The target is a Roseovarius tolerans protein of the glyoxalase/bleomycin resistance protein/dioxygenase superfamily.

Target sequence: MLTFDPEQFRFHHIGVACRRIECEQRGWAALGYAPEGARFEDPLQGVAGIFMKGSGPRVELLEELPGSETLTPFLEVGTKMYHQAFEVPDLDRGMAHLQHYRAKALSPPKPAVAFGGRRVVFLMLPTRLIAELIEME

Starting antibody Fv: VH: EVKLEESGGGLVQPGRSMKLSCVASGFDIKGNEMNWVRQSPEKGLEWIAQIYSNDETIETYYSDSVKGRFTISRDDSKSSVYLQMKNLRSEDMGIYYCTWLHDYIYNWGQGTSVTVSS VL: DVVMTQTPLSLPVSLGDQASISCRSSQSLLAGFGSTFLHWYLQKPGQSPKLLIHRATNRESGVPDRFSGSGSGTDFTLKISRVEAEDLGVYFCSQDINFLLTFGGGTKLELK

Backbone model:
């Protein structure tokens, strides 16, 4: 018996690992993307970010804050699009659902500046796909 | 409270078979990863087999040292995991633990001893 | 096939000493987001292994603060600031970054 309907995962964005957001923005601008909102910093997540919107999926450009290793494994091997994010109506149930499919949470849920303090959690699936779950209001 | 209890060990002759059981309480084993790990003086802790299942799939994995001889299985209605061991060898001797991953933490039973002696 | 190498194999101490146990992995255990898939266990005689530290640095509930874990990537250390008699036993590191477990060979902490 499923404890959570997978159709409740509402796509939000693709996360993009960057060394510097300003440089990455130029490339995305060449593809017709424009900033969506202001640059933010989130010390709890260890990153600074900005959303960009265009004709494709929304992206979140992310760089490490000083002293952070949040993005290090991806930057070291050149992985750019390193996670997909979904809004869910119930964060704990969404986590439990993915854990039944062998996902491992990378950390406990934490509030995120990008979402007005709504909780997020990152989970790694056995294939190394990283999903972000964002708690709906 | 999470509890894991292994049983079914004992003395067995080389070449014979033995079936171990692990009964879990305090959590639902459906959709969870369950493992058998053995401990011997020669090799220390050695992962043996893993089973994962949910309503749609069952996946099993084995170490090379037991592949083809051991079979892991589960019965969710009894909250149980089993290890069927065939063609036992002296190197299979040791204490067998079942383990369960929950919230980053592997929970361990008390173990059941397997002695392989001619 | 992540190989875990633990040193020393035996660590004789006097009560009150500081102890340091090393663990090295053949592959990076860093999964991002500060998450490192390395764990430490203590096995006392006649008992099953008990988790002390998960994800390299996080003490399990009830574990005294004299235990600390450190390291990232491939090199990890477990330190005990003042060894007590209840700390004697065999220490194991383990990893599960590829969803399959491997273990270090163990370090026996014992009295001189």
């Amino acid at each position: 018996m499923l404890t959570f309907d997978p159709e409740q995962f509402r796509f939000h964005h693709i996360g993009v690992a960057c060394r510097r957001i300003e440089c990455e923005q130029r490339g995305w601008a060449a593809l017709g993307y424009a900033p969506e909102g202001a640059r933010f910093e989130d010390p709890l997540q260890g990153v600074a970010g900005i959303f960009m919107k265009g004709s494709g999926p929304r992206v979140e450009l992310l760089e490490e804050l000083p002293g952070s290793e949040t993005l290090t494994p991806f930057l070291e091997v050149g992985t750019k699009m390193y996670h997909q994010a979904f809004e869910v109506p119930d964060l704990d149930r969404g986590m439990a659902h993915l854990q039944h499919y062998r996902a491992k949470a990378l950390s406990p849920p934490k509030p995120a500046v990008a979402f007005g303090g709504r909780r997020v959690v990152f989970l790694m699936l056995p294939t190394r796909l990283i999903a972000e779950l964002i708690e709906m209001e | 409270e999470v509890k894991l209890e292994e049983s079914g060990g004992g003395l067995v002759q080389p070449g014979r078979s033995m079936k171990l059981s692990c009964v879990a309480s305090g959590f639902d084993i459906k959709g969870n990863e369950m493992n058998w790990v053995r401990q011997s003086p020669e090799k220390g802790l050695e992962w043996i087999a893993q089973i994962y299942s949910n309503d749609e799939t069952i996946e099993t994995y084995y170490s090379d040292s037991v592949k083809g001889r051991f079979t892991i299985s589960r019965d969710d209605s009894k909250s149980s995991v089993y290890l069927q061991m065939k063609n036992l060898r002296s190197e299979d001797m040791g204490i067998y633990y079942c383990t369960w991953l929950h919230d980053y933490i592997y929970n361990w039973g008390q173990g059941t001893s397997v002695t392989v002696s001619s | 096939d992540v190989v875990m190498t633990q040193t020393p194999l035996s660590l004789p101490v006097s009560l009150g000493d500081q102890a340091s146990i090393s663990c090295r992995s053949s592959q990076s255990l860093l999964a991002g987001f500060g998450s490192t898939f390395l764990h430490w266990y203590l096995q006392k005689p006649g008992q099953s292994p008990k988790l002390l530290i998960h994800r390299a640095t996080n003490r399990e509930s009830g574990v005294p603060d004299r235990f600390s874990g450190s390291g990232s990537g491939t090199d990890f250390t477990l330190k005990i600031s003042r060894v007590e008699a209840e700390d004697l036993g065999v220490y194991f590191c383990s990893q599960d970054i590829n969803f399959l477990l491997t273990f270090g060979g163990g370090t026996k902490l014992e009295l001189k």

The site centres on a stretch from Q99 to L106, flanked by T70, P73, F74, Y82 and strand and loop residues from F122 to I130. Binder residues carry the label VH or VL, and unlabelled residues belong to the target. Numbering is sequential along each chain.

Every structure and binding outcome here comes from computation rather than experiment. Each round modifies the baseline, the best design so far.

## Round 1

Problem: VL F99 in CDR-L3 packs against K104, M124, L125 and P126. Is the target predicted to be bound less tightly after VL F99D?

Solution: Yes, far less tightly, and no reliable pose emerges. A small, charged carboxylate is probably a poor substitute for a ring on this largely nonpolar patch.

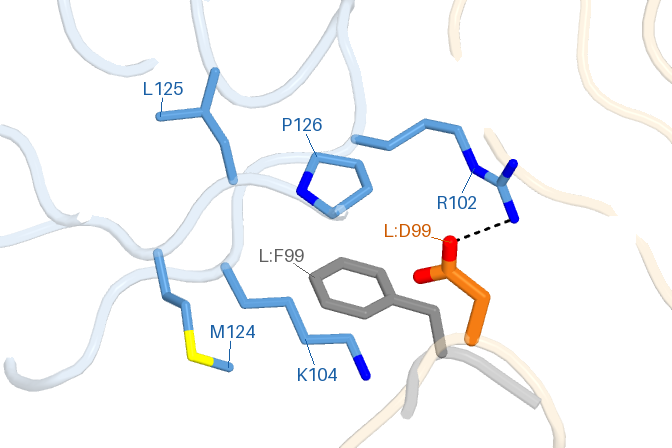
VL F99D beside K104, M124, L125 and P126, with the old side chain gray, the new one orange and target residues blue. The close-ups each come from a single predicted structure, whose polar contacts are dashed; the text counts only contacts that most of the models share.

## Round 2

Problem: VH K30 in CDR-H1 only grazes M1 and H100. Should the VH K30S variant be expected to bind worse than the baseline?

Solution: No, about the same. Serine makes no lasting contact, and VH Y104 stops packing against A105. This peripheral lysine seems dispensable, but the baseline stays.

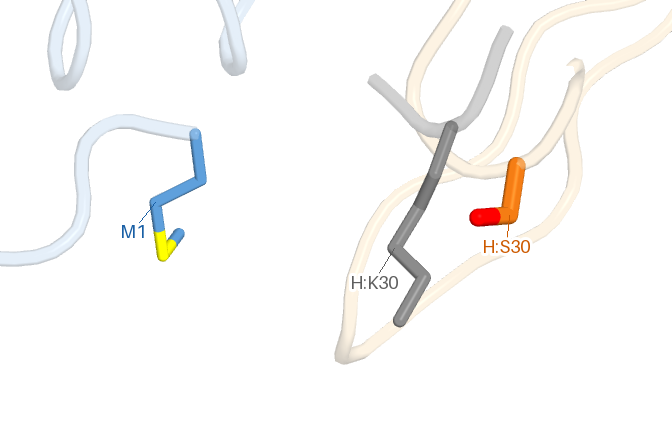
VH K30S, shown with target M1.

## Round 3

Problem: VL G34 in CDR-L1 brushes T70. How does VL G34R alter the modelled interaction?

Solution: It leaves it about unaltered. Arginine hydrogen-bonds to the P43 backbone and VH L101 gains packing against K104, without net benefit. The position apparently has room for a long side chain. The swap is not kept.

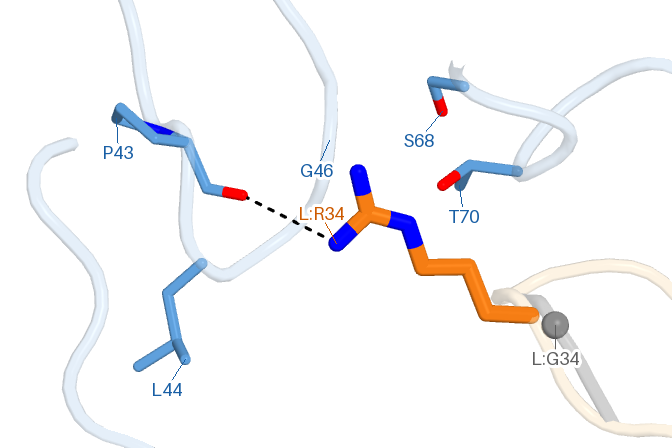
VL G34R, shown with P43, L44 and T70.

## Round 4

Problem: VL S35 in CDR-L1 packs against L106 and hydrogen-bonds to its backbone, while VL I97 in CDR-L3 grazes M124 and R128. Would VL S35L with VL I97D leave predicted binding unaffected?

Solution: No, it drops sharply, and the complex cannot be placed with confidence. Leucine lacks serine's hydroxyl and aspartate brings charge near M124, so either could be responsible.

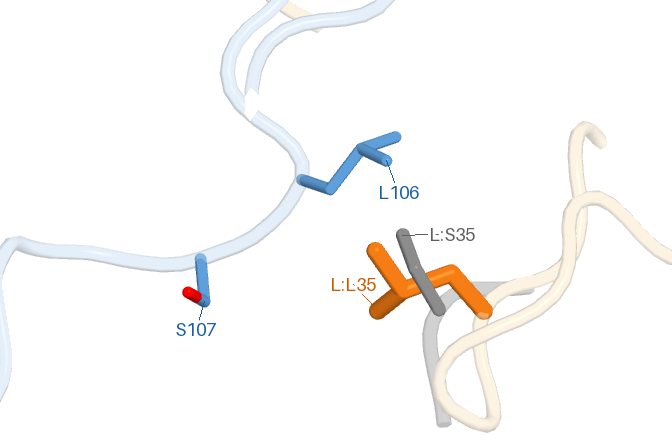
VL S35L, shown with L106 and S107.

## Round 5

Problem: In CDR-H2, VH E56 hydrogen-bonds to Y101 and VH E59 forms a salt bridge with R102. Is the target predicted to be bound less tightly after VH E56F and VH E59D?

Solution: No, about equally tightly. Phenylalanine packs against Y101, the shorter aspartate hardly reaches R102, and VH Y104 loses its packing against A105. New packing may offset the lost polar bonds. Neither swap is kept.

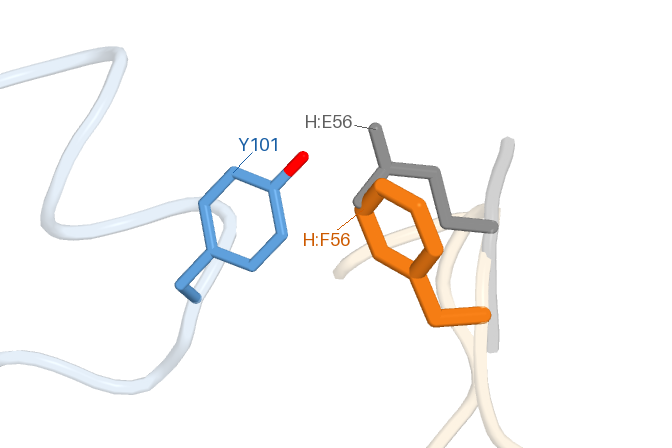
VH E56F, shown with Y101.

## Round 6

Problem: VL G32 in CDR-L1 lightly touches T70, P73 and F74. Should the VL G32L variant be expected to bind worse than the baseline?

Solution: Yes, worse, with no dependable pose. The loop may need glycine's small size or its freedom to adopt unusual backbone angles.

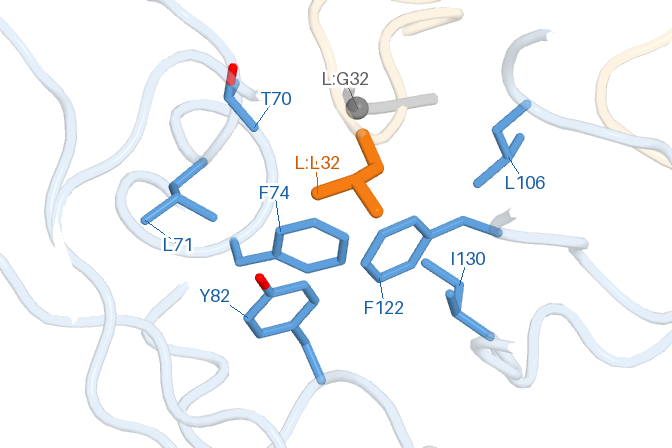
VL G32L, shown with T70, F74, Y82, L106, F122 and I130.

## Round 7

Problem: VH Y52 in CDR-H2 packs against H100, Y101 and R102 and hydrogen-bonds to the H100 backbone. VH Y104 in CDR-H3 packs against A105 and bonds to the S107 backbone. How do VH Y52F and VH Y104E alter the modelled interaction?

Solution: They enhance it, and both enter the baseline. Phenylalanine still packs against H100 and R102, while VH N54 takes over the bond to H100. Glutamate lies against K104 and hydrogen-bonds to the A105 backbone. An acid plausibly suits this lysine's surroundings, though the two effects cannot be separated.

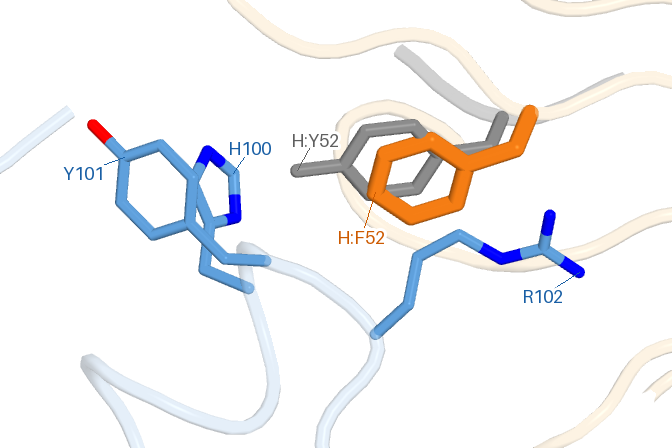
VH Y52F, shown with H100, Y101 and R102.

## Round 8

Problem: VH N54 in CDR-H2 packs against H100 and bonds to its backbone. VL G32 skims E69, T70, P73, F74 and L106. Would VH N54R with VL G32L leave predicted binding unaffected?

Solution: No, it drops. Arginine packs against Y101, and leucine against T70, F74, Y82, L106, F122 and I130. However, VH E56 loses its bond to Y101, VH E59 its salt bridge with R102, and VL L30 its packing against T72. The added bulk may shift the binder, and VL G32L already fares poorly alone.

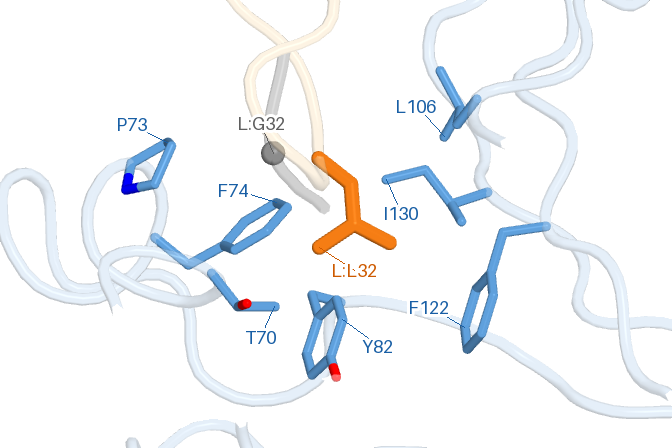
VL G32L, shown with T70, F74, Y82, L106, F122 and I130.

## Round 9

Problem: VL S35 rests against L106 and bonds to its backbone. Is the target predicted to be bound less tightly after VL S35R?

Solution: Yes, less tightly. Arginine still packs against L106 but bonds to the A105 backbone, which VL R55 releases. Despite gains elsewhere, VL F33 loses packing against F74, and VL F99 against K104. Together with round 4, this suggests little room for a large residue.

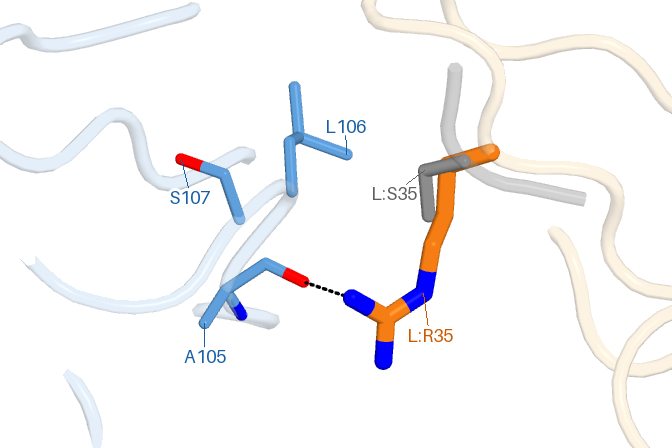
VL S35R, shown with A105, L106 and S107.

## Round 10

Problem: VH Q50 in CDR-H2 hydrogen-bonds to R102, while VL E60 in CDR-L2 has no steady contact. Should a variant with VH Q50M and VL E60L be expected to bind worse than the baseline?

Solution: No, better, and both swaps carry forward. Methionine only grazes R102 and leucine makes no lasting contact. VL N98 gains a hydrogen bond to R128, while VL F37 and VL D96 each lose a contact with K104. These contacts do not readily explain the gain.

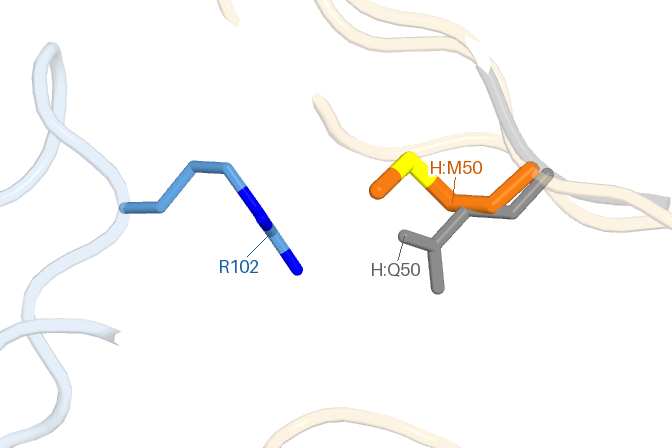
VH Q50M, shown with R102.

## Round 11

Problem: VH N54 bonds to and packs against H100, and VL G32 brushes E69, T70, P73 and F74. How do VH N54L and VL G32P alter the modelled interaction?

Solution: They greatly diminish it. Leucine packs against Y101, and proline against F74 and I130, but VH E56, VH E59 and VL L30 lose the same contacts as in round 8. Leucine's side chain cannot hydrogen-bond and proline restricts the backbone, so both may contribute.

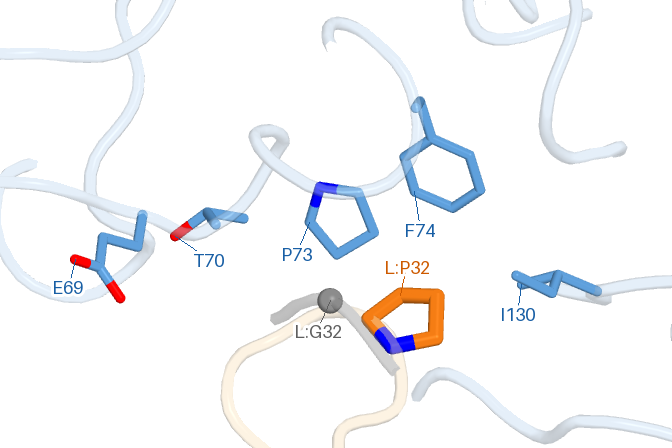
VL G32P, shown with T70, P73, F74 and I130.

## Round 12

Problem: VL I97 grazes M124 and R128. VL F99 packs against K104, M124, L125 and P126 and forms a backbone hydrogen bond to R102. Would VL I97M with VL F99L leave predicted binding unaffected?

Solution: No, it falls steeply. Methionine touches as lightly as isoleucine, while leucine retains only P126. VL F37 and VL D96 regain contacts with K104, to no avail. Given round 1, losing the broad aromatic ring is the likelier cause.

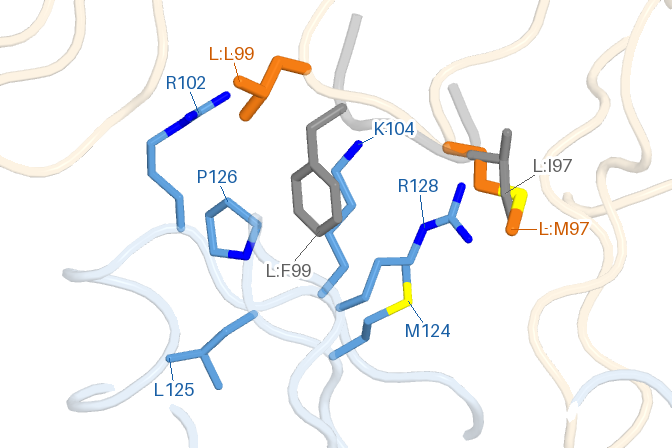
VL F99L and VL I97M, shown with K104, M124, L125, P126 and R128.

## Round 13

Problem: VL F33 in CDR-L1 packs against T70, F74, Y82, L106, F122 and I130 and forms a backbone-to-backbone hydrogen bond with T70. Is the target predicted to be bound less tightly after VL F33Q?

Solution: No, more tightly, and the swap joins the baseline. Glutamine keeps the T70 bond, packs against L106 and F122, and hydrogen-bonds to Y82. VL F37 regains K104, and VL R55 bonds to the L106 backbone. A less bulky residue may let the binder settle better.

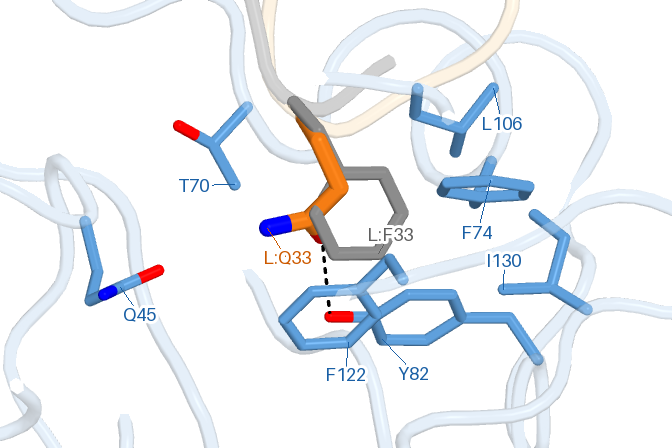
VL F33Q, shown with T70, F74, Y82, L106, F122 and I130.

## Round 14

Problem: VH F52 packs against H100 and R102. VH E104 packs against K104 and A105 and hydrogen-bonds to Q99 and the A105 backbone. Should a variant with VH F52Y and VH E104L be expected to bind worse than the baseline?

Solution: Yes, worse. Tyrosine keeps the packing and restores its bond to H100, but leucine merely brushes glutamate's former partners. The lost hydrogen bonds and charge probably matter most, though neither swap is tested alone.

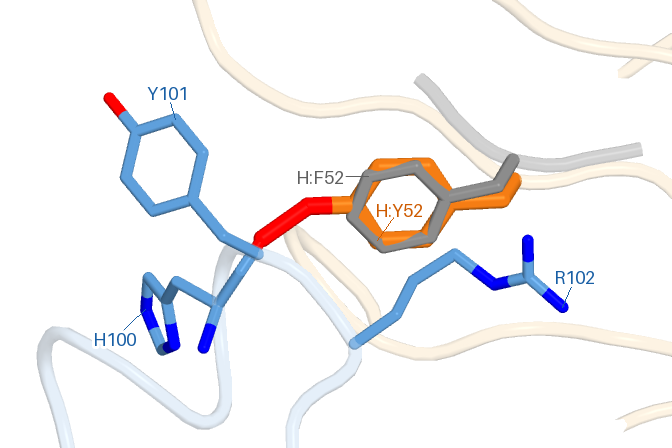
VH F52Y, shown with H100, Y101 and R102.

## Round 15

Problem: VL Q33 bonds to Y82 and the T70 backbone and packs against L106 and F122. How does VL Q33V alter the modelled interaction?

Solution: It leaves it essentially unaltered, so glutamine stays. Valine keeps the backbone bond and packing, but the Y82 bond goes, as does one between VL S72 and E69. Round 13's gain thus probably owes more to reduced bulk than to bonding with Y82.

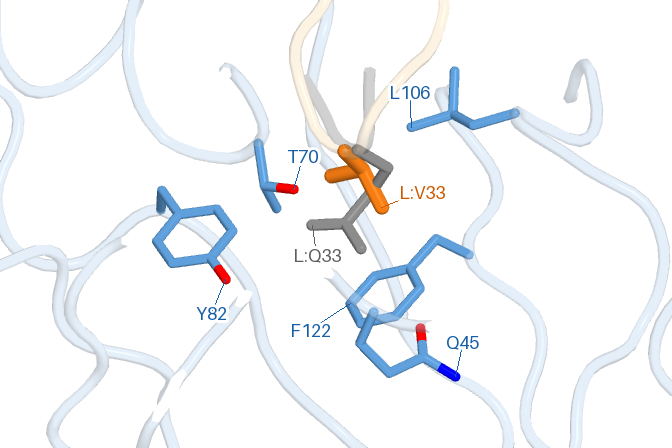
VL Q33V, shown with T70, Y82, L106 and F122.

## Round 16

Problem: VH E33 in CDR-H1 forms a salt bridge with R102, and VH F52 packs against H100 and R102. Would VH E33L with VH F52L leave predicted binding unaffected?

Solution: No, it drops heavily. Both leucines pack against R102, as does VH Y61, but the salt bridge is gone. VH N54 loses its bond to H100, and VH E56 lets go of Y101. Nonpolar packing apparently cannot replace the acid and ring together.

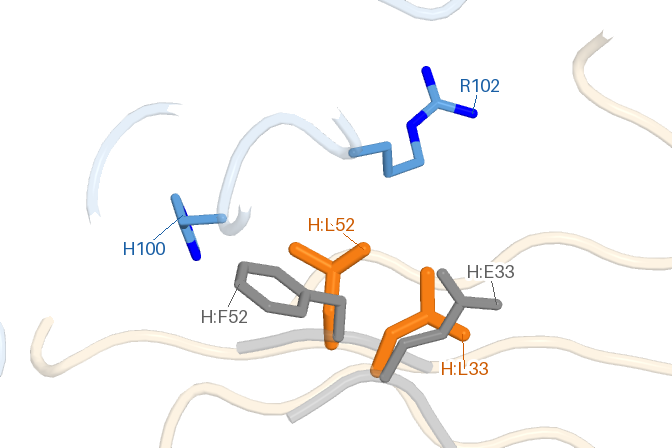
VH F52L and VH E33L, shown with H100 and R102, with the old binder laid onto the new pose.

## What the target wants

The best design comes from round 13 and carries VH Q50M, VH Y52F, VH Y104E, VL F33Q and VL E60L. It is predicted to bind far better than the start, with a confidently modelled interface.

Final sequence: VH: EVKLEESGGGLVQPGRSMKLSCVASGFDIKGNEMNWVRQSPEKGLEWIAMIFSNDETIETYYSDSVKGRFTISRDDSKSSVYLQMKNLRSEDMGIYYCTWLHDEIYNWGQGTSVTVSS VL: DVVMTQTPLSLPVSLGDQASISCRSSQSLLAGQGSTFLHWYLQKPGQSPKLLIHRATNRLSGVPDRFSGSGSGTDFTLKISRVEAEDLGVYFCSQDINFLLTFGGGTKLELK

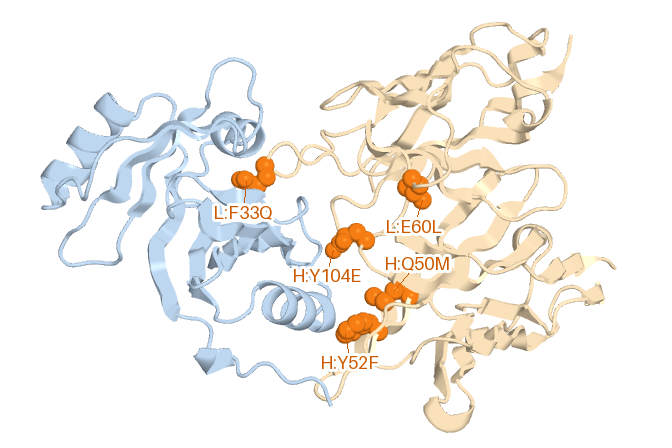
The final complex, with the target pale blue, the binder pale orange and side chains that differ from the start as orange spheres.

The predictions favor acids around the target's basic residues: VH E33 and VH E59 at R102, and VL D96 and VH E104 at K104. Of these, VH E59 tolerates shortening, at least alongside VH E56F. They also favor aromatic rings at VH 52, against H100 and R102, and at VL 99, across K104, M124, L125 and P126. VH N54 supplies a hydrogen bond to the H100 backbone.

In CDR-L1, the models prefer glycine at VL 32, a modest side chain such as glutamine or valine at VL 33, and serine at VL 35 beside L106. They argue against adding bulk at VL 32 or VL 35, removing the VL 99 ring, or trading polar anchors for leucine, although that last warning rests on paired swaps.